The target is the FlgN protein from Stakelama, or possibly one domain of it.

Target sequence: MAAELLDLMQAMARITEQETELLYEHAPRAEIEEVVRDKIRLAAALDAQLARMERENPKWRAEIDPELRVELAEAAERMANSAKANGIALERKIAFAEDLILAIEQDTRRRRGSTSASYGAGGMMQRADLPSPIAINTQL

Starting antibody Fv, with heavy chain (HC) and light chain (LC) each numbered sequentially: VH: QVQLQESGPGLVEPSGTLSLTCAVSGGSLSSVYWWTWVRQTPGTGLEWIGEINSRGSTNYNPSLKSRVTISVDKSKNQFSLKLSSVIAADTAAYYCARWRDPSRSGLYWGQGTLVTVSS VL: DIQMTQSPSSLSASVGDRVSITCRASQNISLYLNWYQQKPGKAPKLLINAFNLQASGVPSRVSGSGSGTDFTLTISSLQSEDFATYYCQQAYNSPLTFGQGTKVEIK

Modelled complex:
Amino acid sequence: MAAELLDLMQAMARITEQETELLYEHAPRAEIEEVVRDKIRLAAALDAQLARMERENPKWRAEIDPELRVELAEAAERMANSAKANGIALERKIAFAEDLILAIEQDTRRRRGSTSASYGAGGMMQRADLPSPIAINTQL
Amino acid sequence: QVQLQESGPGLVEPSGTLSLTCAVSGGSLSSVYWWTWVRQTPGTGLEWIGEINSRGSTNYNPSLKSRVTISVDKSKNQFSLKLSSVIAADTAAYYCARWRDPSRSGLYWGQGTLVTVSS
Amino acid sequence: DIQMTQSPSSLSASVGDRVSITCRASQNISLYLNWYQQKPGKAPKLLINAFNLQASGVPSRVSGSGSGTDFTLTISSLQSEDFATYYCQQAYNSPLTFGQGTKVEIK
């Protein structure tokens, strides 16, 4: 469950990086549109995976293996950085990554008893007002 | 819209070199894609041969690595396969294909070409 | 190398039947499995991408499921154009490897 989430997040980051590379290379519009369609499908799969995990085990964030928790946080940061580099729907993509990082950090602190100083998650951002990943990819 | 078309000799003598070219139309040899060769026989089924990106980086099937060279010619929008020291077991339909790694998107295939290694 | 084992090797079915084809990987490949359809004399055609995502133009009756080592391609109501050979392919590690195929024949 969490391992599949990691793979989806990494795929989202990588496909966003590929879109940026195609833009940099001045690739034909049809090729860029193909990548954007795949991003929309991946975003839908990511949203569906999160919804499934929440339904099947609402405590999934608390039960993540510590090493996988670090990988999830890194994947969320990579998604945010790739969105910034891409310049597409940055606020929505950044807010999604920050929500996941914050949720993981809150679960980590509760398990370890640590205070909130561990990460300011890049010193970001209002999350509450941002749309789903599916809506973000549709705007692209 | 992107189309892949294999070309090359359909008959190769044993111990010779199988040489195929894949022409890419309706798109470019972008660095985000892996340009791929796959072959198919009734005996071994589908077998991935190897791949190349536009920067010239290659990955080859270890079972064929000593005999395989894949290359790219950006000026002609083509990539190619050379398989040396061929034997009868190399008789197959050869396909070129394209894929993008991060989404793990599947292969988009050319039309295929039959190559026979005659003895 | 990751070995991919498909079952059954062949099956007979009628139009309207529900058909399932399984694919087993020799190790965990997460969600990195593709499905292809191949008709005689034609190149394989992508049906299901990694993450069980339908390829463009693939009808909703064709779906993929599973993760890890066990995967299933399902055709919920078989149509005349679905009689073909189906292949799974792992995209987790090099070399990319394929299942041996499952031939779906008209009964």

Every structure and binding outcome here is a prediction from modeling, not a measurement.

Q: What does HC P102→F do to the starting design?

A: It is predicted to be beneficial. The proline, in CDR-H3, has no steady contact, and the phenylalanine only grazes target A11. Neighboring HC S103 now packs against target I15, so the gain may come from the loop resettling. This variant becomes the current lead.

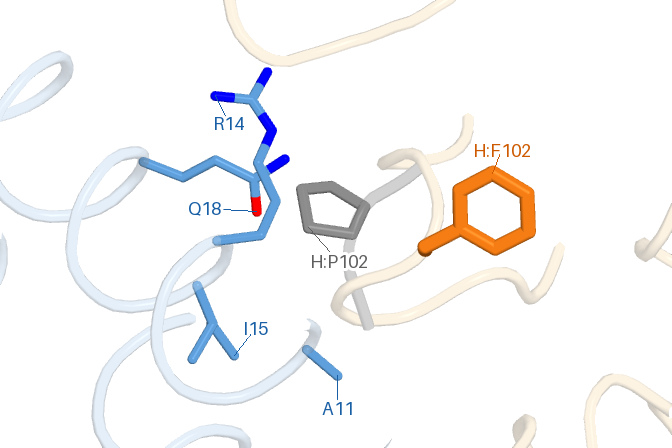
HC P102→F near target A11, R14, I15 and Q18, with the old side chain gray, the new one orange and target residues blue. These views use one predicted model apiece and draw its polar contacts as dashes; the text follows the consensus of the predictions, so the two can differ.

Q: How does the current lead respond to HC G27→A/S30→N/D101→Y?

A: The variant is expected to be a much weaker binder and is dropped. In the lead, HC G27 has no steady contact, HC S30 hydrogen-bonds to target E25, and HC D101 forms a salt bridge with target R14 and a hydrogen bond with target Q18. The variant cannot be placed reliably on the target, and no single mutation can be blamed.

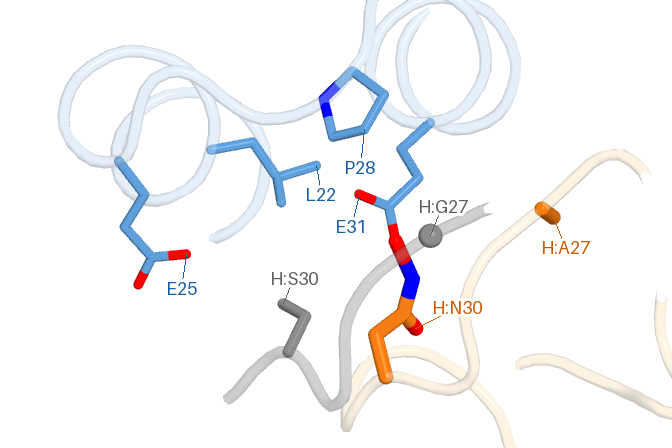
HC G27→A/S30→N with target L22, E25, P28 and E31.

Q: What follows from LC S56→D in CDR-L2?

A: This mutation is expected to enhance affinity. The serine hydrogen-bonds to target R41, whereas the aspartate forms salt bridges with both target R37 and R41. Pairing with two arginines apparently outweighs repulsion from nearby target E34 and D38. The mutation is carried forward.

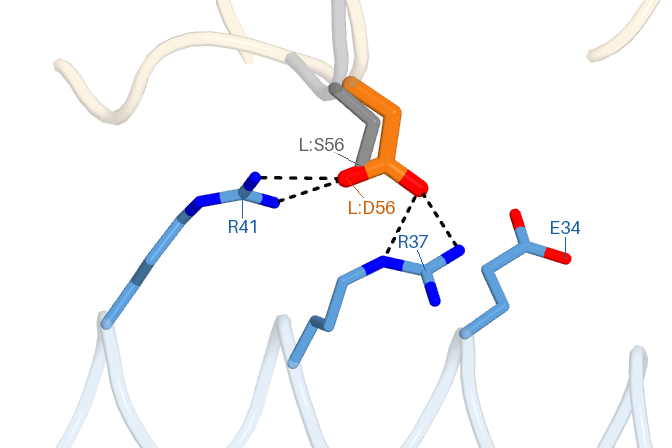
LC S56→D with target E34, R37 and R41.

Q: What happens with HC D101→T?

A: It is predicted to be neutral. Threonine gives up the salt bridge to target R14 and the hydrogen bonds to target Q18, packing against Q18 instead. HC R100 loses some packing, but HC F102 settles against target I15, D38 and L42, which may compensate. The current lead stays.

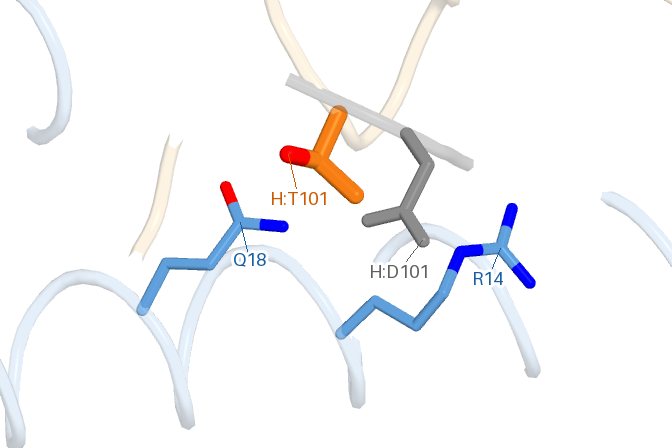
HC D101→T with target R14 and Q18.

Q: How does HC Y33→T, in CDR-H1, fare?

A: It is predicted to destabilize the complex greatly. Tyrosine both packs against and hydrogen-bonds to target E31, which the shorter threonine scarcely reaches. HC S30 and S31 also lose hydrogen bonds to target E25, and HC R98 loses its salt bridge to target E31. The ring's reach probably steadies this whole region, and the tyrosine is kept.

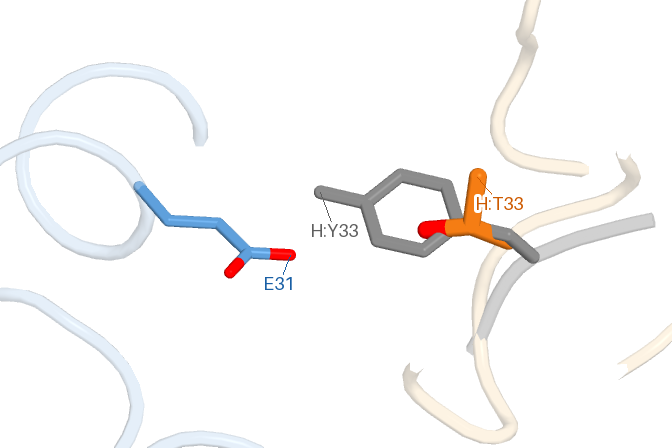
HC Y33→T with target E31.

Q: What is the effect of HC S30→R?

A: Affinity is expected to stay about the same. The serine's hydrogen bond to target E25 gives way to a salt bridge with target E31 and packing on target A27. Meanwhile HC R98 loses its own bridge to E31, and HC Y33 its packing there, suggesting that contacts are traded rather than added. The mutation is not retained.

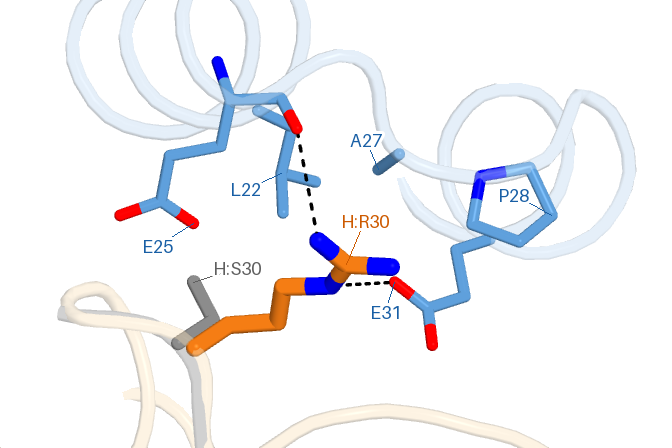
HC S30→R with target L22, E25, A27, P28 and E31.

Q: What comes of HC G27→R/S30→N/R104→E?

A: The combination is predicted to be strongly deleterious and is discarded. In the lead, HC G27 brushes target P28 and E31, and HC S30 bonds to target E25. HC R104 packs against target D38, R41 and L42 and forms a salt bridge with D38, which glutamate could repel. However, no reliable bound structure emerges. The earlier triple variant also replaced HC G27 and introduced HC N30, so those changes are suspects too.

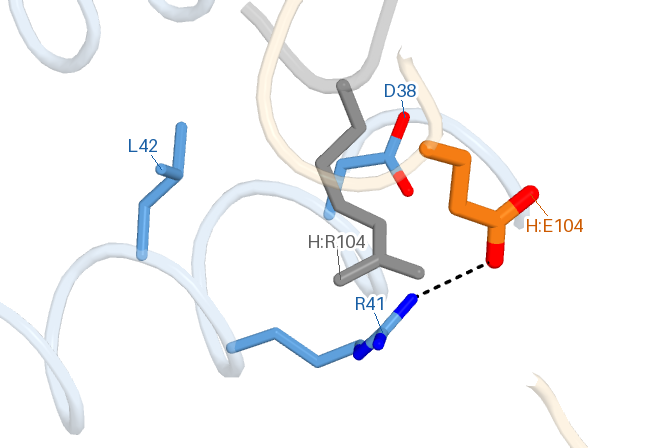
HC R104→E with target D38, R41 and L42.

Q: What does HC W99→V do within CDR-H3?

A: It is predicted to stabilize the complex. Neither side chain steadily touches the target. LC L31 gains packing on target L8, while backbone hydrogen bonds to target E25 and Q18 and the packing of HC R104 on target D38 disappear. These contacts do not explain the gain. The valine joins the current lead.

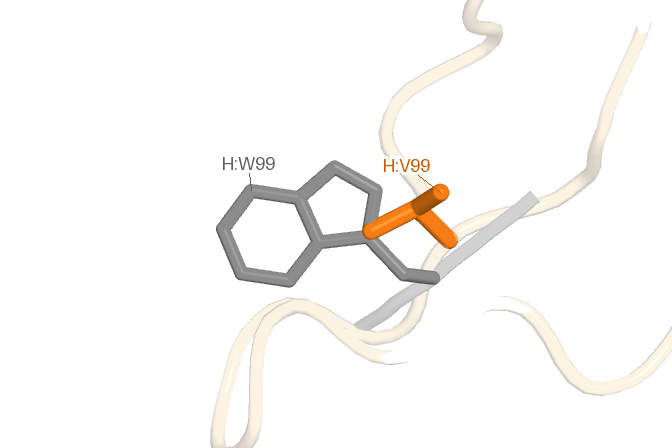
HC W99→V, with no target residue close enough to draw.

Q: Where does HC S28→K/F102→P/S103→F take the design?

A: The variant is expected to be a stronger binder. HC F102 packs on target I15 and D38 in the lead, while HC S103 has no steady contact. Afterward, the restored proline lies against target A11, R14 and I15, and the new phenylalanine covers target D38 and L42. HC position 28 makes no steady contact either way. Shifting the ring one position plausibly fits the helical surface better, though no mutation is tested alone. All three are carried forward.

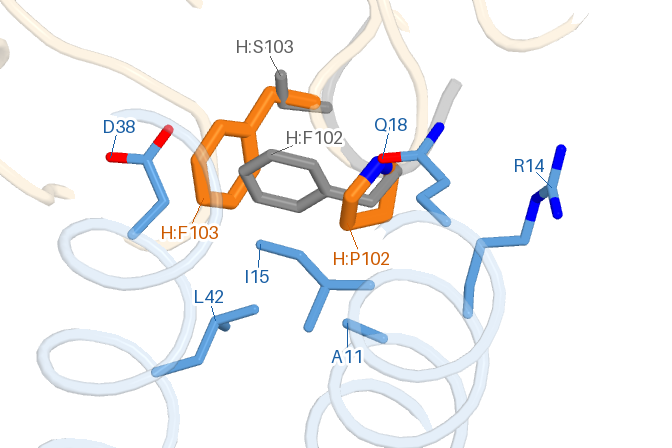
HC F102→P/S103→F with target A11, R14, I15, Q18, D38 and L42.

Q: What results from HC K28→S together with LC Q54→R/D56→S?

A: These mutations are expected to reduce affinity sharply. HC S28 gains hydrogen bonds to target E31, but LC S56 lacks the aspartate's salt bridges to target R37 and R41. LC R54 also puts positive charge beside target R41, which the glutamine only skimmed. The less complementary charge is a likely cause, consistent with the earlier LC S56→D result. The current lead stands.

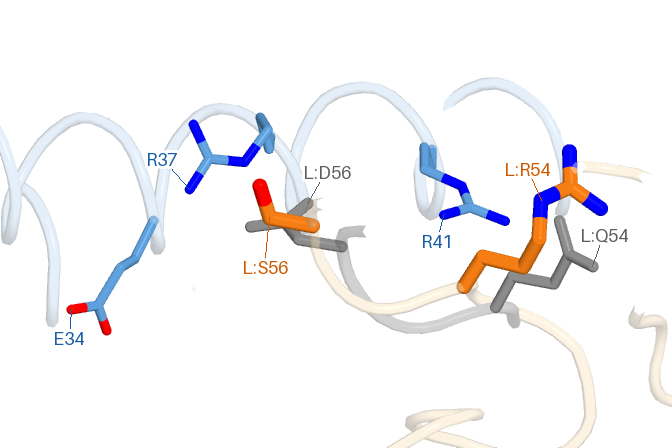
LC Q54→R/D56→S with target E34, R37 and R41.

Q: How does the complex respond to HC R98→H?

A: Marked destabilization is predicted. Arginine forms a salt bridge with target E34, whereas the shorter, mostly uncharged histidine makes no steady contact, and the antibody adopts a different pose. The bridge probably helps fix its orientation, and the arginine stays.

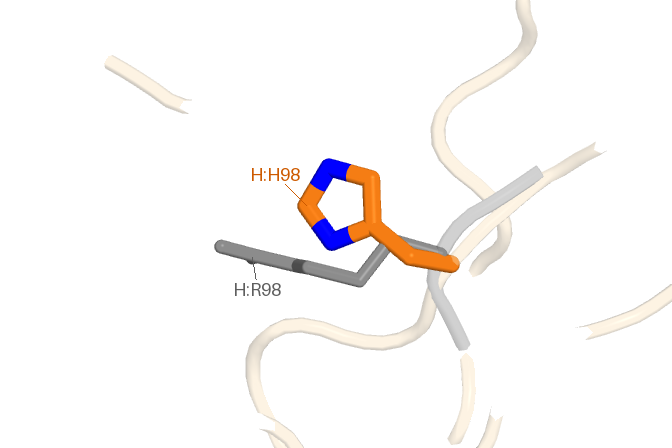
HC R98→H, with the previous binder overlaid on the new pose and no target residue close enough to draw.

Q: What about LC F51→N, in CDR-L2?

A: A much weaker binder is expected. The phenylalanine packs against target D7, L8, A11 and L42, a largely nonpolar patch with which the small, polar asparagine keeps no steady contact. New packing by HC F103 on target A11 and LC L31 on target L8 appears unable to replace the ring. The mutation is dropped.

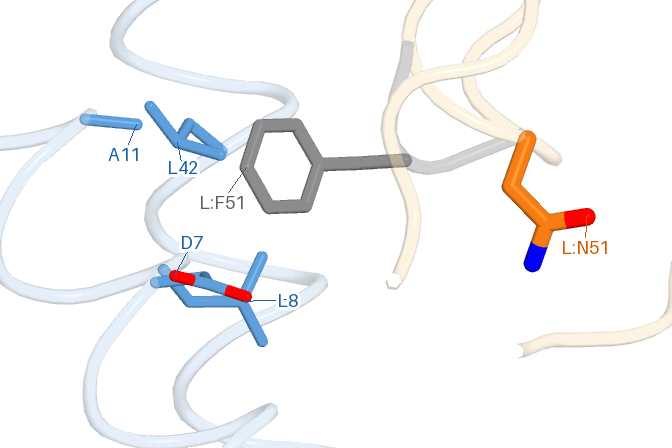
LC F51→N with target D7, L8, A11 and L42.

Q: How does HC F103→I fare alongside LC L53→A/Q54→G?

A: The set is predicted to be highly deleterious. The smaller side chains at HC 103 and LC 53 keep their contacts with target D38 and R41, respectively, but both lose target L42. LC G54 gains a backbone hydrogen bond to target R41, while HC D101 loses its salt bridge to target R14. Uncovering L42 may contribute, although the effects cannot be separated. None is kept.

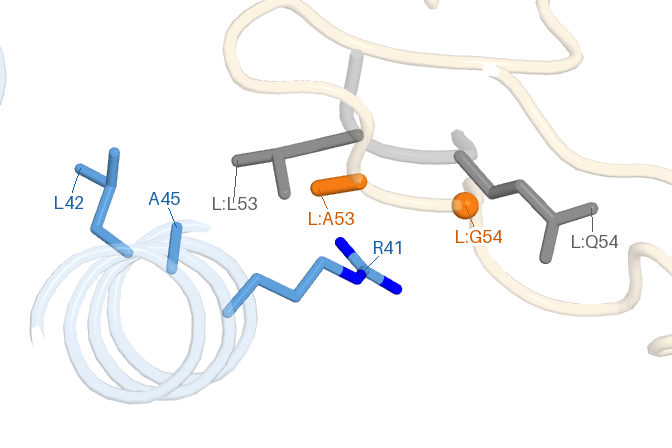
LC L53→A/Q54→G with target R41, L42 and A45.

Q: What does HC L107→Y change?

A: It is predicted to be neutral. Both residues pack on target E34, and the tyrosine adds a hydrogen bond to target D38. LC Q54 gains a backbone bond to target R41, while HC D101 loses packing on target R14. The added bonds may merely replace bonds to water. The current lead is unchanged.

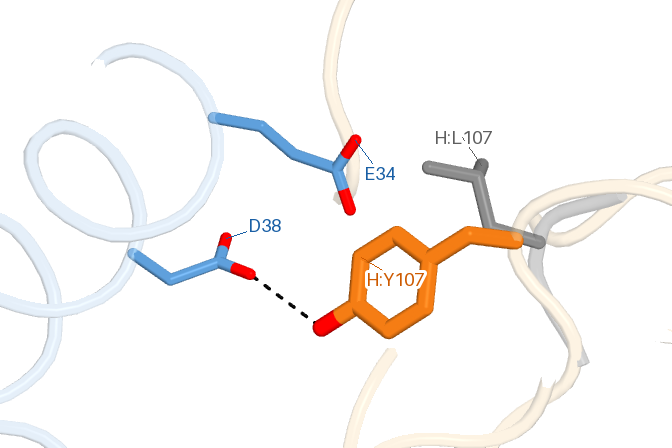
HC L107→Y with target E34 and D38.

The best design overall carries HC S28→K/W99→V/S103→F and LC S56→D, with HC P102 restored. It has a confidently modeled interface and is expected to be a much stronger binder than the starting design.

Final sequence: VH: QVQLQESGPGLVEPSGTLSLTCAVSGGKLSSVYWWTWVRQTPGTGLEWIGEINSRGSTNYNPSLKSRVTISVDKSKNQFSLKLSSVIAADTAAYYCARVRDPFRSGLYWGQGTLVTVSS VL: DIQMTQSPSSLSASVGDRVSITCRASQNISLYLNWYQQKPGKAPKLLINAFNLQADGVPSRVSGSGSGTDFTLTISSLQSEDFATYYCQQAYNSPLTFGQGTKVEIK

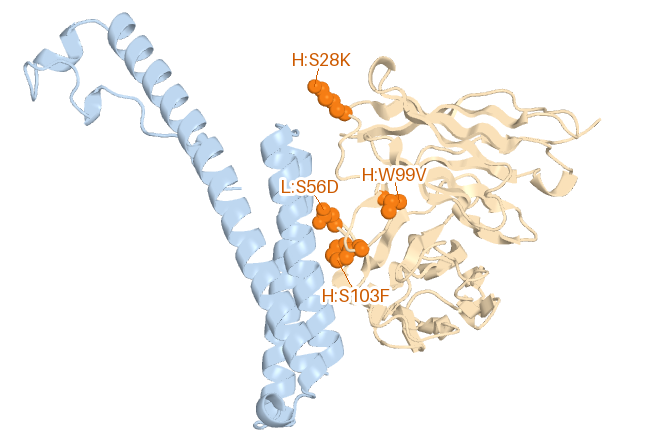
The whole final complex, with the target pale blue, the binder pale orange and side chains that differ from the start as orange spheres.

For this target, the predictions favor bulky nonpolar side chains over the helical patch around target L8, A11, I15 and L42. LC F51 has the clearest support, while HC P102, HC F103 and LC L53 are supported only by combined mutations. Charges should match their local partners, with arginine at HC 98 for target E34 and aspartate at LC 56 for target R37 and R41. HC 33 favors tyrosine, which can reach target E31. Away from direct contact, HC 99 prefers valine to tryptophan.

The predictions argue against shrinking the side chains at HC 33, HC 98 or LC 51 and, less certainly, against uncovering target L42, adding positive charge beside target R41 or replacing HC G27 and S30 together. HC 30, 101 and 107 each tolerate a substitution, but an extra salt bridge or hydrogen bond does not by itself promise higher predicted affinity.